# Designing an Antibody Against an Arginine-Rich Helical Surface

The target is an XRE family transcriptional regulator from bacteria, possibly only one domain of it. The binder is an antibody Fv, a heavy-chain and a light-chain variable domain. Residues are numbered sequentially along each chain as shown, not by an antibody numbering scheme.

Target sequence: MHLQSGETLRALMKQRGFSMARMGRYAGVSQSFIHRLCTGEKRSCKPRTAEHIAEALDVPVSLLFVLKESPTRGRNVHGSSTRKGSAA

Starting design: VH: QVQLQQWGAGLLKPSETLSLTCGVYGESLSGHYWSWVRQPPGKRLEWIGEINDSGSIEYHPSLKSRVTISLDMSKNQFSLNLTSVTAADTAVYFCARALGYRIFALDPWGQGTLVTVSS VL: DIQMTQSPSFVSASVGDRVTITCRASQGVARAVAWYQQKPGKAPKLVIYAASNLHSGVPSRFSGSGSGTEFTLTISSLQPEDFATYYCQHYGGYDSFGQGTKLEIK

Computed backbone of the complex, before any changes:
């Protein structure tokens, strides 16, 4: 799953009263991982991680994440994975 | 099942340090979050902070400068220190375990310790 | 900071009555809400977690509902042992508790 906006994630967490530490605990990732999602340094996560984040914030997964098409780097492309090669 | 039992001094003077210990019986400290909560007389419960055995610690911001929570893995105990107490720190103090990994609600709780800070 | 406000502050009811207690959050807290029962001189006991999940060992007459900003605890048929103070809690970050609702027998 690909995070659409780290700023939106951070804003929702603040609005819902979710700390980065507790969001990491809820989603099964480190606090640092959540911080990197919020800053844009990390833009992808496992589908289950995305589901837990959306569940904690009580929003649809699609509000925060898009299904990242299979990484088809090195293939003829459709137009959707241009960010795949950018590490944060 | 799991039982929490707490002890420590219940009467303090202003500026002293509150020190409480919670013993955990029937379960290891490992793999769980452990919390302190207080209840001033006639008022609502106030969360103080939490700790786990992986070094995750979080304190309520209003207390962060004065509070320390620590684990003693060898004794299967965890503790609360609150420095520079005033009458506003008079409360019943409870230790508690988080229900689960993604469930932050608290169960079980210790029996509570009344701490009175004299004027 | 999330503030939790309970209503009513007191409930006077008879055995067998249906009782509903409300907790409102100052902003949306999703389903990160628990309910506790506390009797005088005792530690709180967990009743409901995640807004609607009945904790193990709690009688089925207790139920919770809600999401976002408004949450309820319902006792479908009040029993003598249910006489206590009830607190809601938001637990998504820095935990915050409601001020409590004292349930008294008429």
């Amino acid at each position: 799953m690909h995070l659409q906006s780290g700023e939106t994630l951070r804003a929702l967490m603040k609005q819902r009263g979710f700390s980065m530490a507790r969001m990491g605990r809820y989603a099964g990732v480190s606090q640092s991982f959540i911080h990197r999602l919020c800053t844009g340094e990390k833009r992808s996560c496992k589908p289950r991680t995305a589901e837990h984040i959306a569940e904690a914030l009580d929003v649809p997964v699609s509000l925060l994440f898009v299904l990242k098409e299979s990484p088809t780097r090195g293939r003829n492309v459709h137009g959707s994975s241009t960010r795949k090669g950018s590490a944060a | 099942q799991v039982q929490l039992q707490q002890w420590g001094a219940g009467l303090l003077k202003p500026s002293e340090t509150l020190s409480l210990t919670c013993g955990v019986y029937g379960e290891s400290l490992s793999g769980h979050y452990w919390s302190w909560v207080r209840q001033p007389p006639g008022k609502r419960l106030e969360w103080i902070g939490e700790i786990n055995d992986s070094g995750s610690i979080e304190y309520h911001p209003s207390l962060k400068s004065r509070v320390t929570i620590s684990l003693d893995m060898s004794k299967n105990q965890f503790s609360l220190n609150l420095t520079s107490v005033t009458a506003a720190d008079t409360a019943v103090y409870f230790c508690a375990r988080a229900l689960g990994y993604r469930i932050f609600a608290l169960d079980p709780w210790g029996q509570g310790t009344l701490v009175t800070v004299s004027s | 900071d999330i503030q939790m406000t309970q209503s009513p502050s007191f409930v006077s009811a008879s055995v067998g009555d249906r009782v509903t207690i409300t907790c409102r959050a100052s902003q949306g807290v999703a389903r990160a809400v628990a309910w506790y029962q506390q009797k005088p001189g005792k530690a709180p006991k967990l009743v409901i977690y995640a807004a609607s999940n009945l904790h193990s060992g709690v009688p089925s007459r207790f139920s919770g509902s809600g999401s976002g900003t408004e949450f309820t605890l319902t006792i479908s048929s009040l029993q003598p042992e249910d006489f206590a103070t009830y607190y809601c809690q938001h637990y998504g970050g820095y935990d915050s508790f409601g001020q409590g609702t004292k349930l008294e027998i008429k």

Everything here is computed, not measured: the structures are modelled, and each ranking reflects how favorably a structure-predicting model rates that variant's interface. Whether any of these designs binds is unknown.

The starting design sits over target helices and the loop at G17, F18 and S19. Three target arginines, R16, R22 and R25, give the site much positive charge. Heavy-chain E50 forms salt bridges with target R22 and R25, and light-chain D95 forms another with R22. Heavy-chain F104, in CDR-H3, packs against target F18, R22, R25 and Y26. The light chain reaches target K14 through G17, largely through hydrogen bonds to the target's backbone, and light-chain A30 rests on target L57 and D58.

## 1. Heavy-chain Y33W and light-chain G92D

What happens when a larger aromatic ring and a new negative charge arrive together? Heavy-chain Y33, in CDR-H1, packs against target R25. Light-chain G92, in CDR-L3, only grazes target F18 and its neighbors.

The pair scores far below the starting design, which remains the current lead. Neither W33 nor D92 is placed reliably, so the contacts don't explain the drop. An acid near arginines sounds sensible, but this result gives it no support, and the two swaps can't be judged apart.

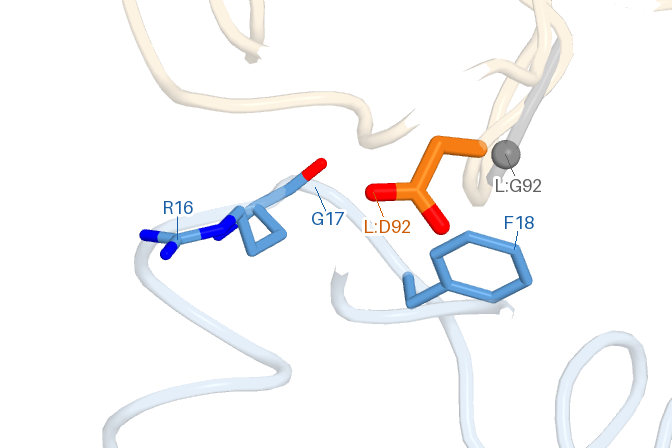
Light-chain G92D near target R16, G17 and F18, with the old side chain gray, the new one orange and target residues blue, laid onto the earlier design's pose. Here and below, any dashes link polar atoms that lie close in one sampled model; the discussion ignores those that don't recur across predictions.

## 2. Heavy-chain F104L and light-chain G92I

Can greasy bulk be moved from one chain to the other? Heavy-chain F104 packs on target F18, R22, R25 and Y26, while light-chain G92 has only slight contact with the loop. One swap trims a ring; the other adds a branched side chain.

The calculation hardly separates this design from the current lead, which stays in place. L104 now packs only on target R25, while I92 packs on target F18 and Y26. The binder also shifts, and light-chain Q27 loses its hydrogen bonds to the backbone of target K14 and Q15. Perhaps the new hydrophobic contact offsets the lost one, though the pairing can't prove it.

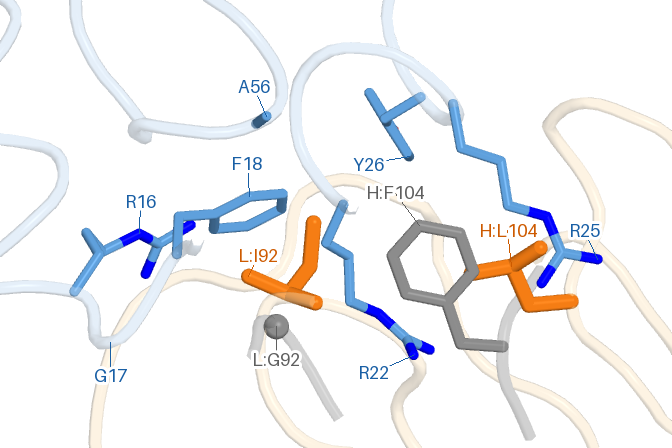
Light-chain G92I and heavy-chain F104L, with target R16, G17, F18, R22, R25, Y26 and A56.

## 3. Light-chain R31K

Does it matter which positively charged residue sits at the edge of CDR-L1? Light-chain R31 lies near target D58 but has little contact with it. Lysine keeps the charge on a different side chain.

The swap ranks about level with the current lead, so nothing is carried forward. K31 makes no steady contact with the target. A likely reason is that R31 contributes little to begin with. Light-chain A30 does lose its packing on target L57, and H90 its hydrogen bond to the backbone of R16, without a clear penalty.

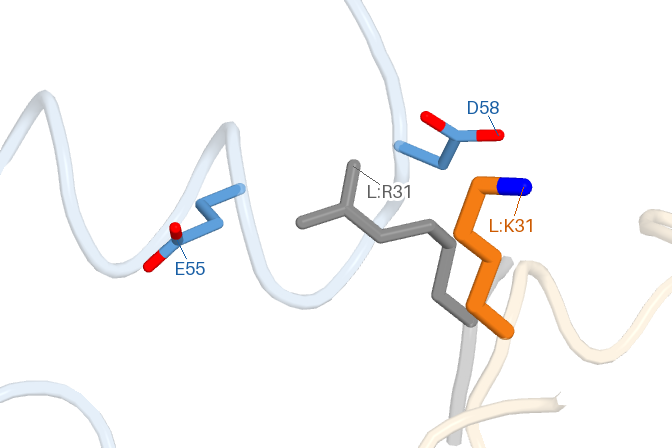
Light-chain R31K beside target E55 and D58.

## 4. Light-chain Y91F

What does removing a single hydroxyl do in CDR-L3? Light-chain Y91 uses its backbone, not its ring, to hydrogen-bond target R22. Phenylalanine keeps the ring and loses the polar group.

This design ranks worse than the current lead, which stays. The binder shifts, and F91 only skims target F18, R22, R25 and Y26. Heavy-chain E50 loses its salt bridge with R22, and heavy-chain G100 and Y101 lose their backbone hydrogen bonds to R25. New contacts appear, including light-chain Q27 with R16, but the lost polar contacts with the arginines probably weigh more.

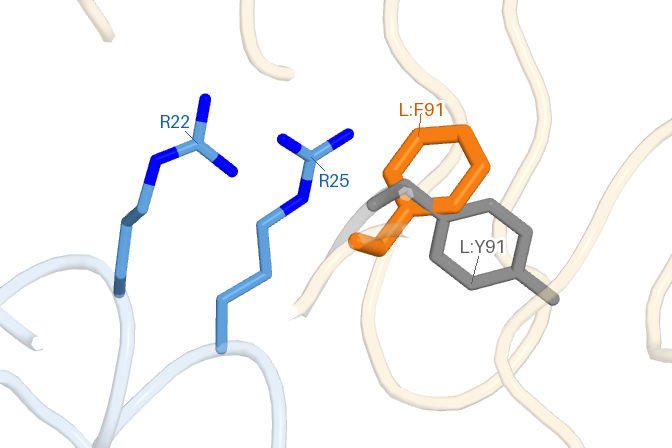
Light-chain Y91F near target R22 and R25, with the old binder laid onto the new pose.

## 5. Heavy-chain F104I

How does a branched aliphatic side chain do in place of the CDR-H3 ring, with nothing else altered? In the current lead, heavy-chain F104 spans target F18, R22, R25 and Y26.

Isoleucine is disfavored by the calculation, and F104 is kept. I104 still packs on target R22 and R25 but no longer on F18 or Y26. Light-chain A32 picks up contact with F18, while light-chain H90 loses its hydrogen bond to the backbone of R16. The likeliest reason is the loss of the ring's broad contact with the two target aromatics.

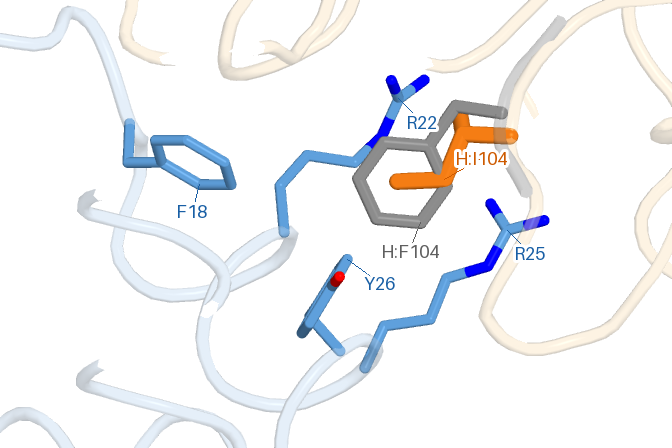
Heavy-chain F104I with target F18, R22, R25 and Y26.

## 6. Heavy-chain E58L and heavy-chain F104Y

Could tyrosine serve where phenylalanine sits, while a nearby acid becomes greasy? Heavy-chain E58, in CDR-H2, hydrogen-bonds target S19. Heavy-chain F104 makes the same broad contact as before.

Together the swaps score below the current lead, and neither is kept. The model places neither L58 nor Y104 with confidence. Leucine can't replace glutamate's hydrogen bond or its negative charge, which may be part of the cost, but the share owed to Y104 is unknown.

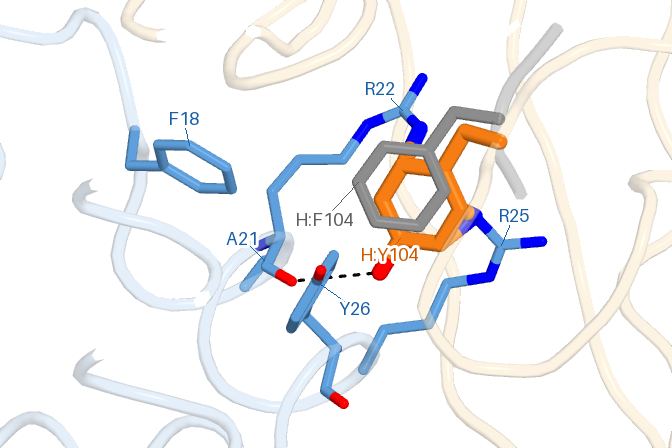
Heavy-chain F104Y with target F18, A21, R22, R25 and Y26.

## 7. Light-chain H90R

Does a long, positively charged side chain belong in CDR-L3, facing a target already rich in arginine? Light-chain H90 hydrogen-bonds the backbone of target R16 and packs on G17.

The calculation favors this swap: it ranks better than the current lead and replaces it. R90 hydrogen-bonds the backbone of both R16 and G17. Some light-chain contacts fade, including I2 on G17 and A30 on L57, while heavy-chain R102 gains a hydrogen bond to target H52. Arginine's longer side chain, with more hydrogen-bonding groups, probably suits the exposed backbone here despite the charge nearby.

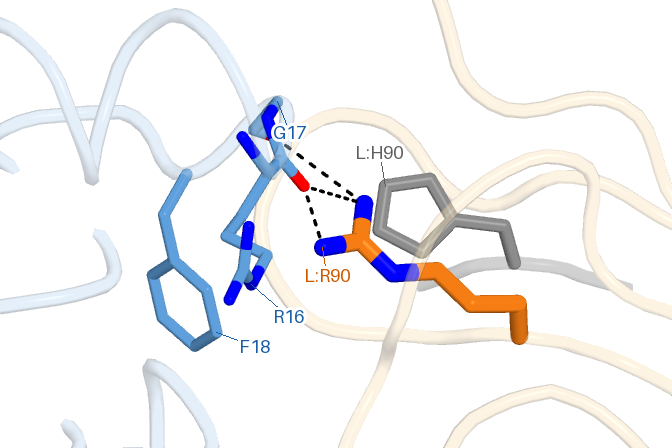
Light-chain H90R with target R16, G17 and F18.

## 8. Light-chain Y91L

If the ring at light-chain position 91 goes altogether, can leucine use the space? In the current lead, now carrying R90, light-chain Y91 has only a marginal contact with target R22.

Leucine scores below the current lead, which is unchanged. It does pack on target F18 and Y26, yet light-chain D95 loses its salt bridge with R22. In CDR-H3, the backbone hydrogen bond to R25 moves from G100 and Y101 to L99. Greasy contact at 91 seems a poor trade for a lost charge pair.

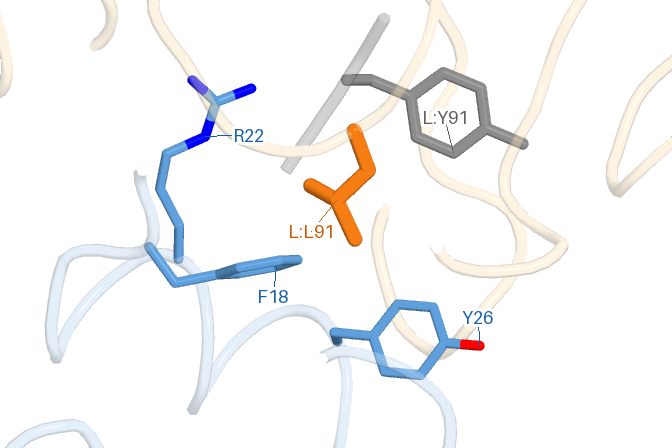
Light-chain Y91L with target F18, R22 and Y26.

## 9. Light-chain G93N

Is there room for a side chain at light-chain position 93? G93, in CDR-L3, pairs backbone to backbone with target G17 and also uses its backbone to hydrogen-bond R22.

Asparagine ranks worse, so glycine stays in the current lead. N93 keeps the pairing with G17 and packs on S19, but the hydrogen bond to R22 is gone. A plausible reading is that any side chain here crowds a tight backbone contact.

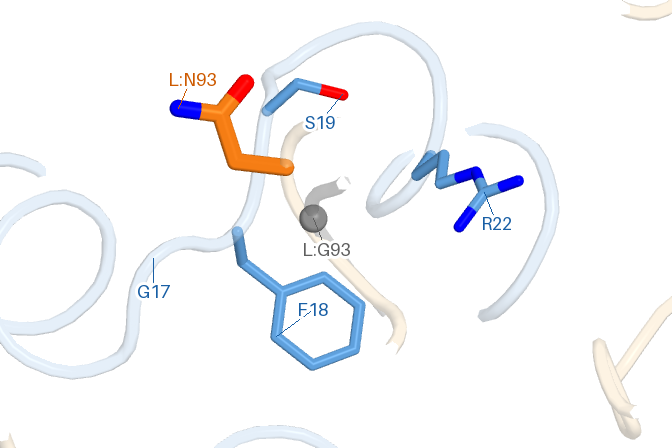
Light-chain G93N with target G17, F18, S19 and R22.

## 10. Heavy-chain G100A and light-chain Q27L

What do two small moves toward hydrophobicity do, one in each chain? Heavy-chain G100, in CDR-H3, hydrogen-bonds target R25 through its backbone. Light-chain Q27, in CDR-L1, packs on target Q15.

The pair scores far above the current lead and takes its place. L27 packs on both Q15 and R16, whereas A100 now has little contact with R25. Elsewhere, heavy-chain E58 packs on R22, light-chain D1 pairs backbone to backbone with Q15, and light-chain A30 packs on E55. Leucine may suit the nonpolar parts of Q15 and R16, but no variant separates the swaps, so the gain belongs to the pair.

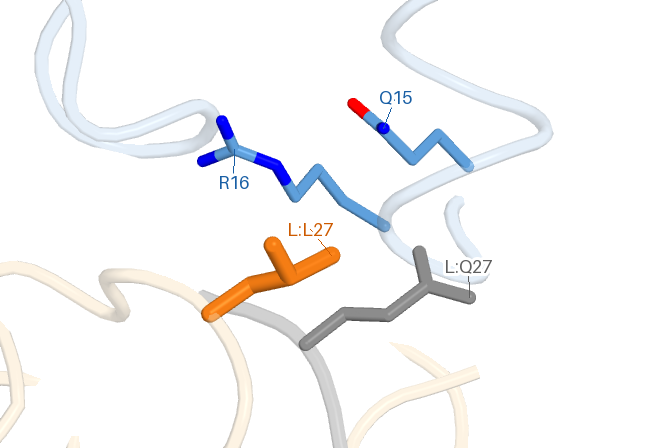
Light-chain Q27L with target Q15 and R16.

## 11. Heavy-chain Y33A and light-chain R90D

Would an acid at light-chain position 90 do better by pairing with an arginine? R90 hydrogen-bonds the backbone of target R16. In the same design, heavy-chain Y33, which packs on R25, is cut back to alanine.

This design falls far below the current lead, which stands. D90 does form a salt bridge with R16, but A33 barely meets R25. Packing on R22 by heavy-chain W47 and E58 disappears, as does light-chain D1's pairing with Q15. The lost aromatic contact at 33 may contribute; its share can't be separated from that of D90.

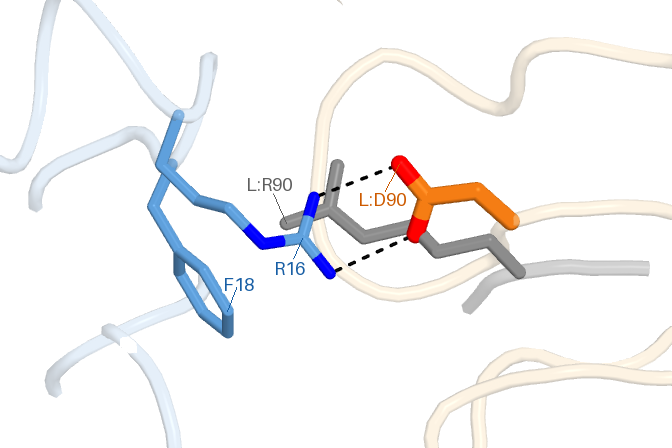
Light-chain R90D with target R16 and F18.

## 12. Light-chain A30R

Target E55 and D58 are both acidic, so what does an arginine do beside them? Light-chain A30, in CDR-L1, currently packs on both.

The swap ranks far worse, and A30 is retained. Yet R30 still packs on both residues and adds a salt bridge with D58, while light-chain Y94 gains contact with S19. The contacts don't explain the result, a reminder that an added charge pair doesn't guarantee a better prediction.

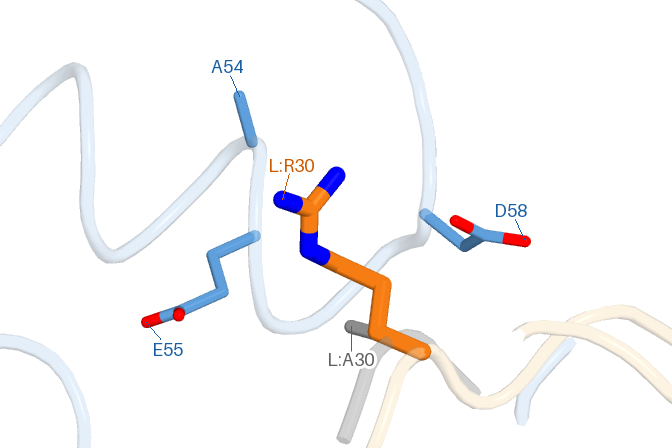
Light-chain A30R with target A54, E55 and D58.

## 13. Heavy-chain Y101R and light-chain R90H

How does the interface respond when an arginine enters CDR-H3 and the one at light-chain position 90 returns to histidine? Heavy-chain Y101 packs on target R25 and hydrogen-bonds it through its backbone. Light-chain R90 hydrogen-bonds the backbone of R16.

The combination is strongly disfavored by the calculation, leaving the current lead untouched. R101 keeps the backbone bond and adds a side-chain bond to R25's backbone, but H90 scarcely reaches R16. Light-chain L27 also loses its packing on R16. Placing R101 beside the like-charged R25 may hurt, though the two swaps remain entangled.

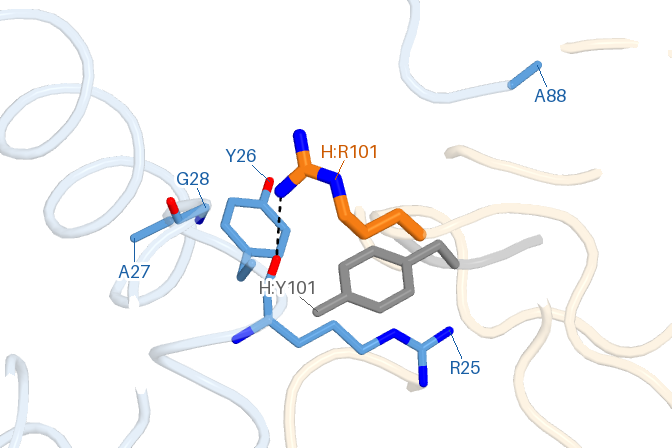
Heavy-chain Y101R with target R25, Y26, A27, G28 and A88.

## 14. Heavy-chain E58R and light-chain Y94F

What if the acid at heavy-chain position 58 has its charge reversed while a light-chain tyrosine loses its hydroxyl? E58 hydrogen-bonds target S19 and packs on A21 and R22. Light-chain Y94, in CDR-L3, pairs backbone to backbone with G17 and packs on it.

The design lands far below the current lead, and both original residues remain. Neither R58 nor F94 gets a trustworthy placement. Repulsion between R58 and target R22 is a reasonable suspicion, but F94's part is unresolved.

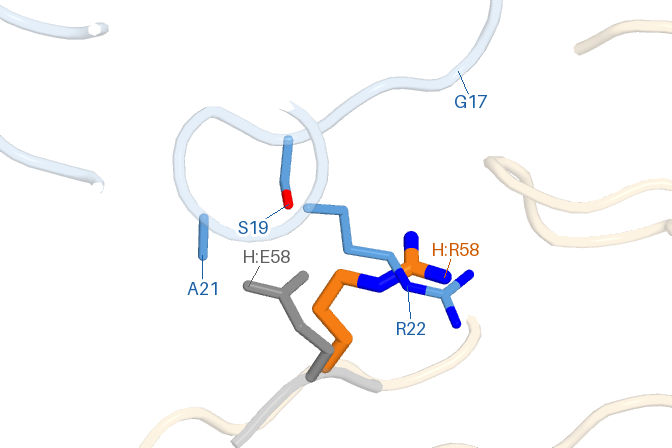
Heavy-chain E58R, laid onto the earlier design's pose, with target G17, S19, A21 and R22.

## 15. Heavy-chain Y101V and light-chain A30T

Can two modest side chains, valine in CDR-H3 and threonine in CDR-L1, hold these positions? Heavy-chain Y101 contacts target R25 through both ring and backbone, and light-chain A30 packs on E55 and D58.

Against the current lead this pair ranks far worse, and neither swap is adopted. V101 keeps its backbone hydrogen bond to R25 but not the packing. T30 touches L57 and D58 rather than E55, and light-chain L27 comes away from Q15. The missing ring at 101 is a likely contributor, not a proven one.

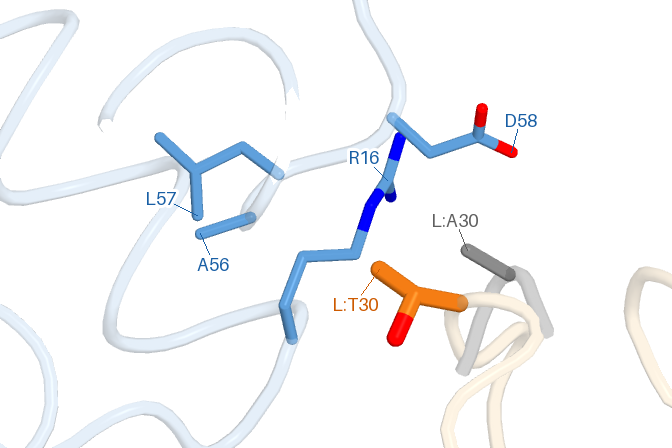
Light-chain A30T with target R16, A56, L57 and D58, with the old binder laid onto the new pose.

## 16. Light-chain G93K

What does a long, positively charged side chain do at light-chain position 93? In the current lead, G93 hydrogen-bonds target R22 through its backbone.

Lysine scores far below the current lead, so glycine is kept. K93 pairs with and packs on target G17 but loses the bond to R22. Heavy-chain Y101 turns from R25 to G28 and H52, and heavy-chain W47 leaves R22. Side-chain bulk is the likely problem, perhaps worsened by positive charge near R22.

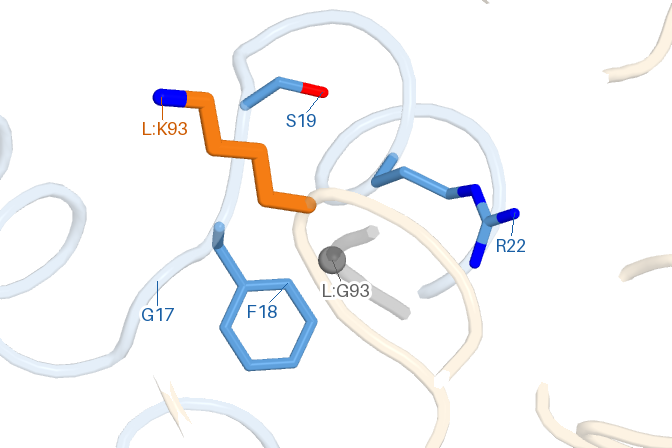
Light-chain G93K with target G17, F18, S19 and R22, with the old binder laid onto the new pose.

## What this target wants from a binder

The overall best is the design carrying light-chain H90R and Q27L with heavy-chain G100A. It scores far above the starting design, and its modelled interface is confident.

Final design: VH: QVQLQQWGAGLLKPSETLSLTCGVYGESLSGHYWSWVRQPPGKRLEWIGEINDSGSIEYHPSLKSRVTISLDMSKNQFSLNLTSVTAADTAVYFCARALAYRIFALDPWGQGTLVTVSS VL: DIQMTQSPSFVSASVGDRVTITCRASLGVARAVAWYQQKPGKAPKLVIYAASNLHSGVPSRFSGSGSGTEFTLTISSLQPEDFATYYCQRYGGYDSFGQGTKLEIK

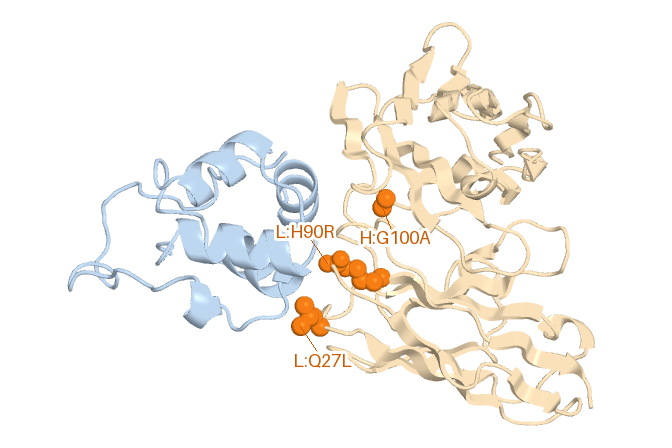
The whole final complex, with the target pale blue, the binder pale orange and the side chains that differ from the start shown as orange spheres.

The predictions favor acids facing target R22 and R25. Heavy-chain E50 and light-chain D95 hold salt bridges there in the final model; neither was swapped, but designs that lose one of their bonds to R22 rank worse. Heavy-chain E58 also appears to want its acid, since leucine and arginine both fare poorly, each alongside another swap.

Aromatic side chains suit the heavy chain's contact with R25. At 104, isoleucine alone is worse than phenylalanine; leucine breaks even only alongside light-chain G92I, and tyrosine does worse in a pair. Y33 and Y101 also look worth keeping, though every swap there came with another.

In the light chain, position 90 favors a long side chain that hydrogen-bonds the target's backbone: arginine beats histidine in a direct test. Position 93 favors glycine, and 91 favors tyrosine over phenylalanine or leucine. Small, uncharged alanine is the best choice seen at 30, where arginine alone does far worse. Leucine at 27 is promising, but its credit is shared with heavy-chain G100A. Position 31 tolerates lysine.

What to avoid is side-chain bulk at light-chain 93, loss of the ring at heavy-chain 104, and new charges placed simply because an opposite charge is nearby. Light-chain A30R and R90D each form a new salt bridge, yet both designs rank far worse, the second with Y33A alongside. On this surface, the predictions favor keeping the existing network intact over adding one more charge pair.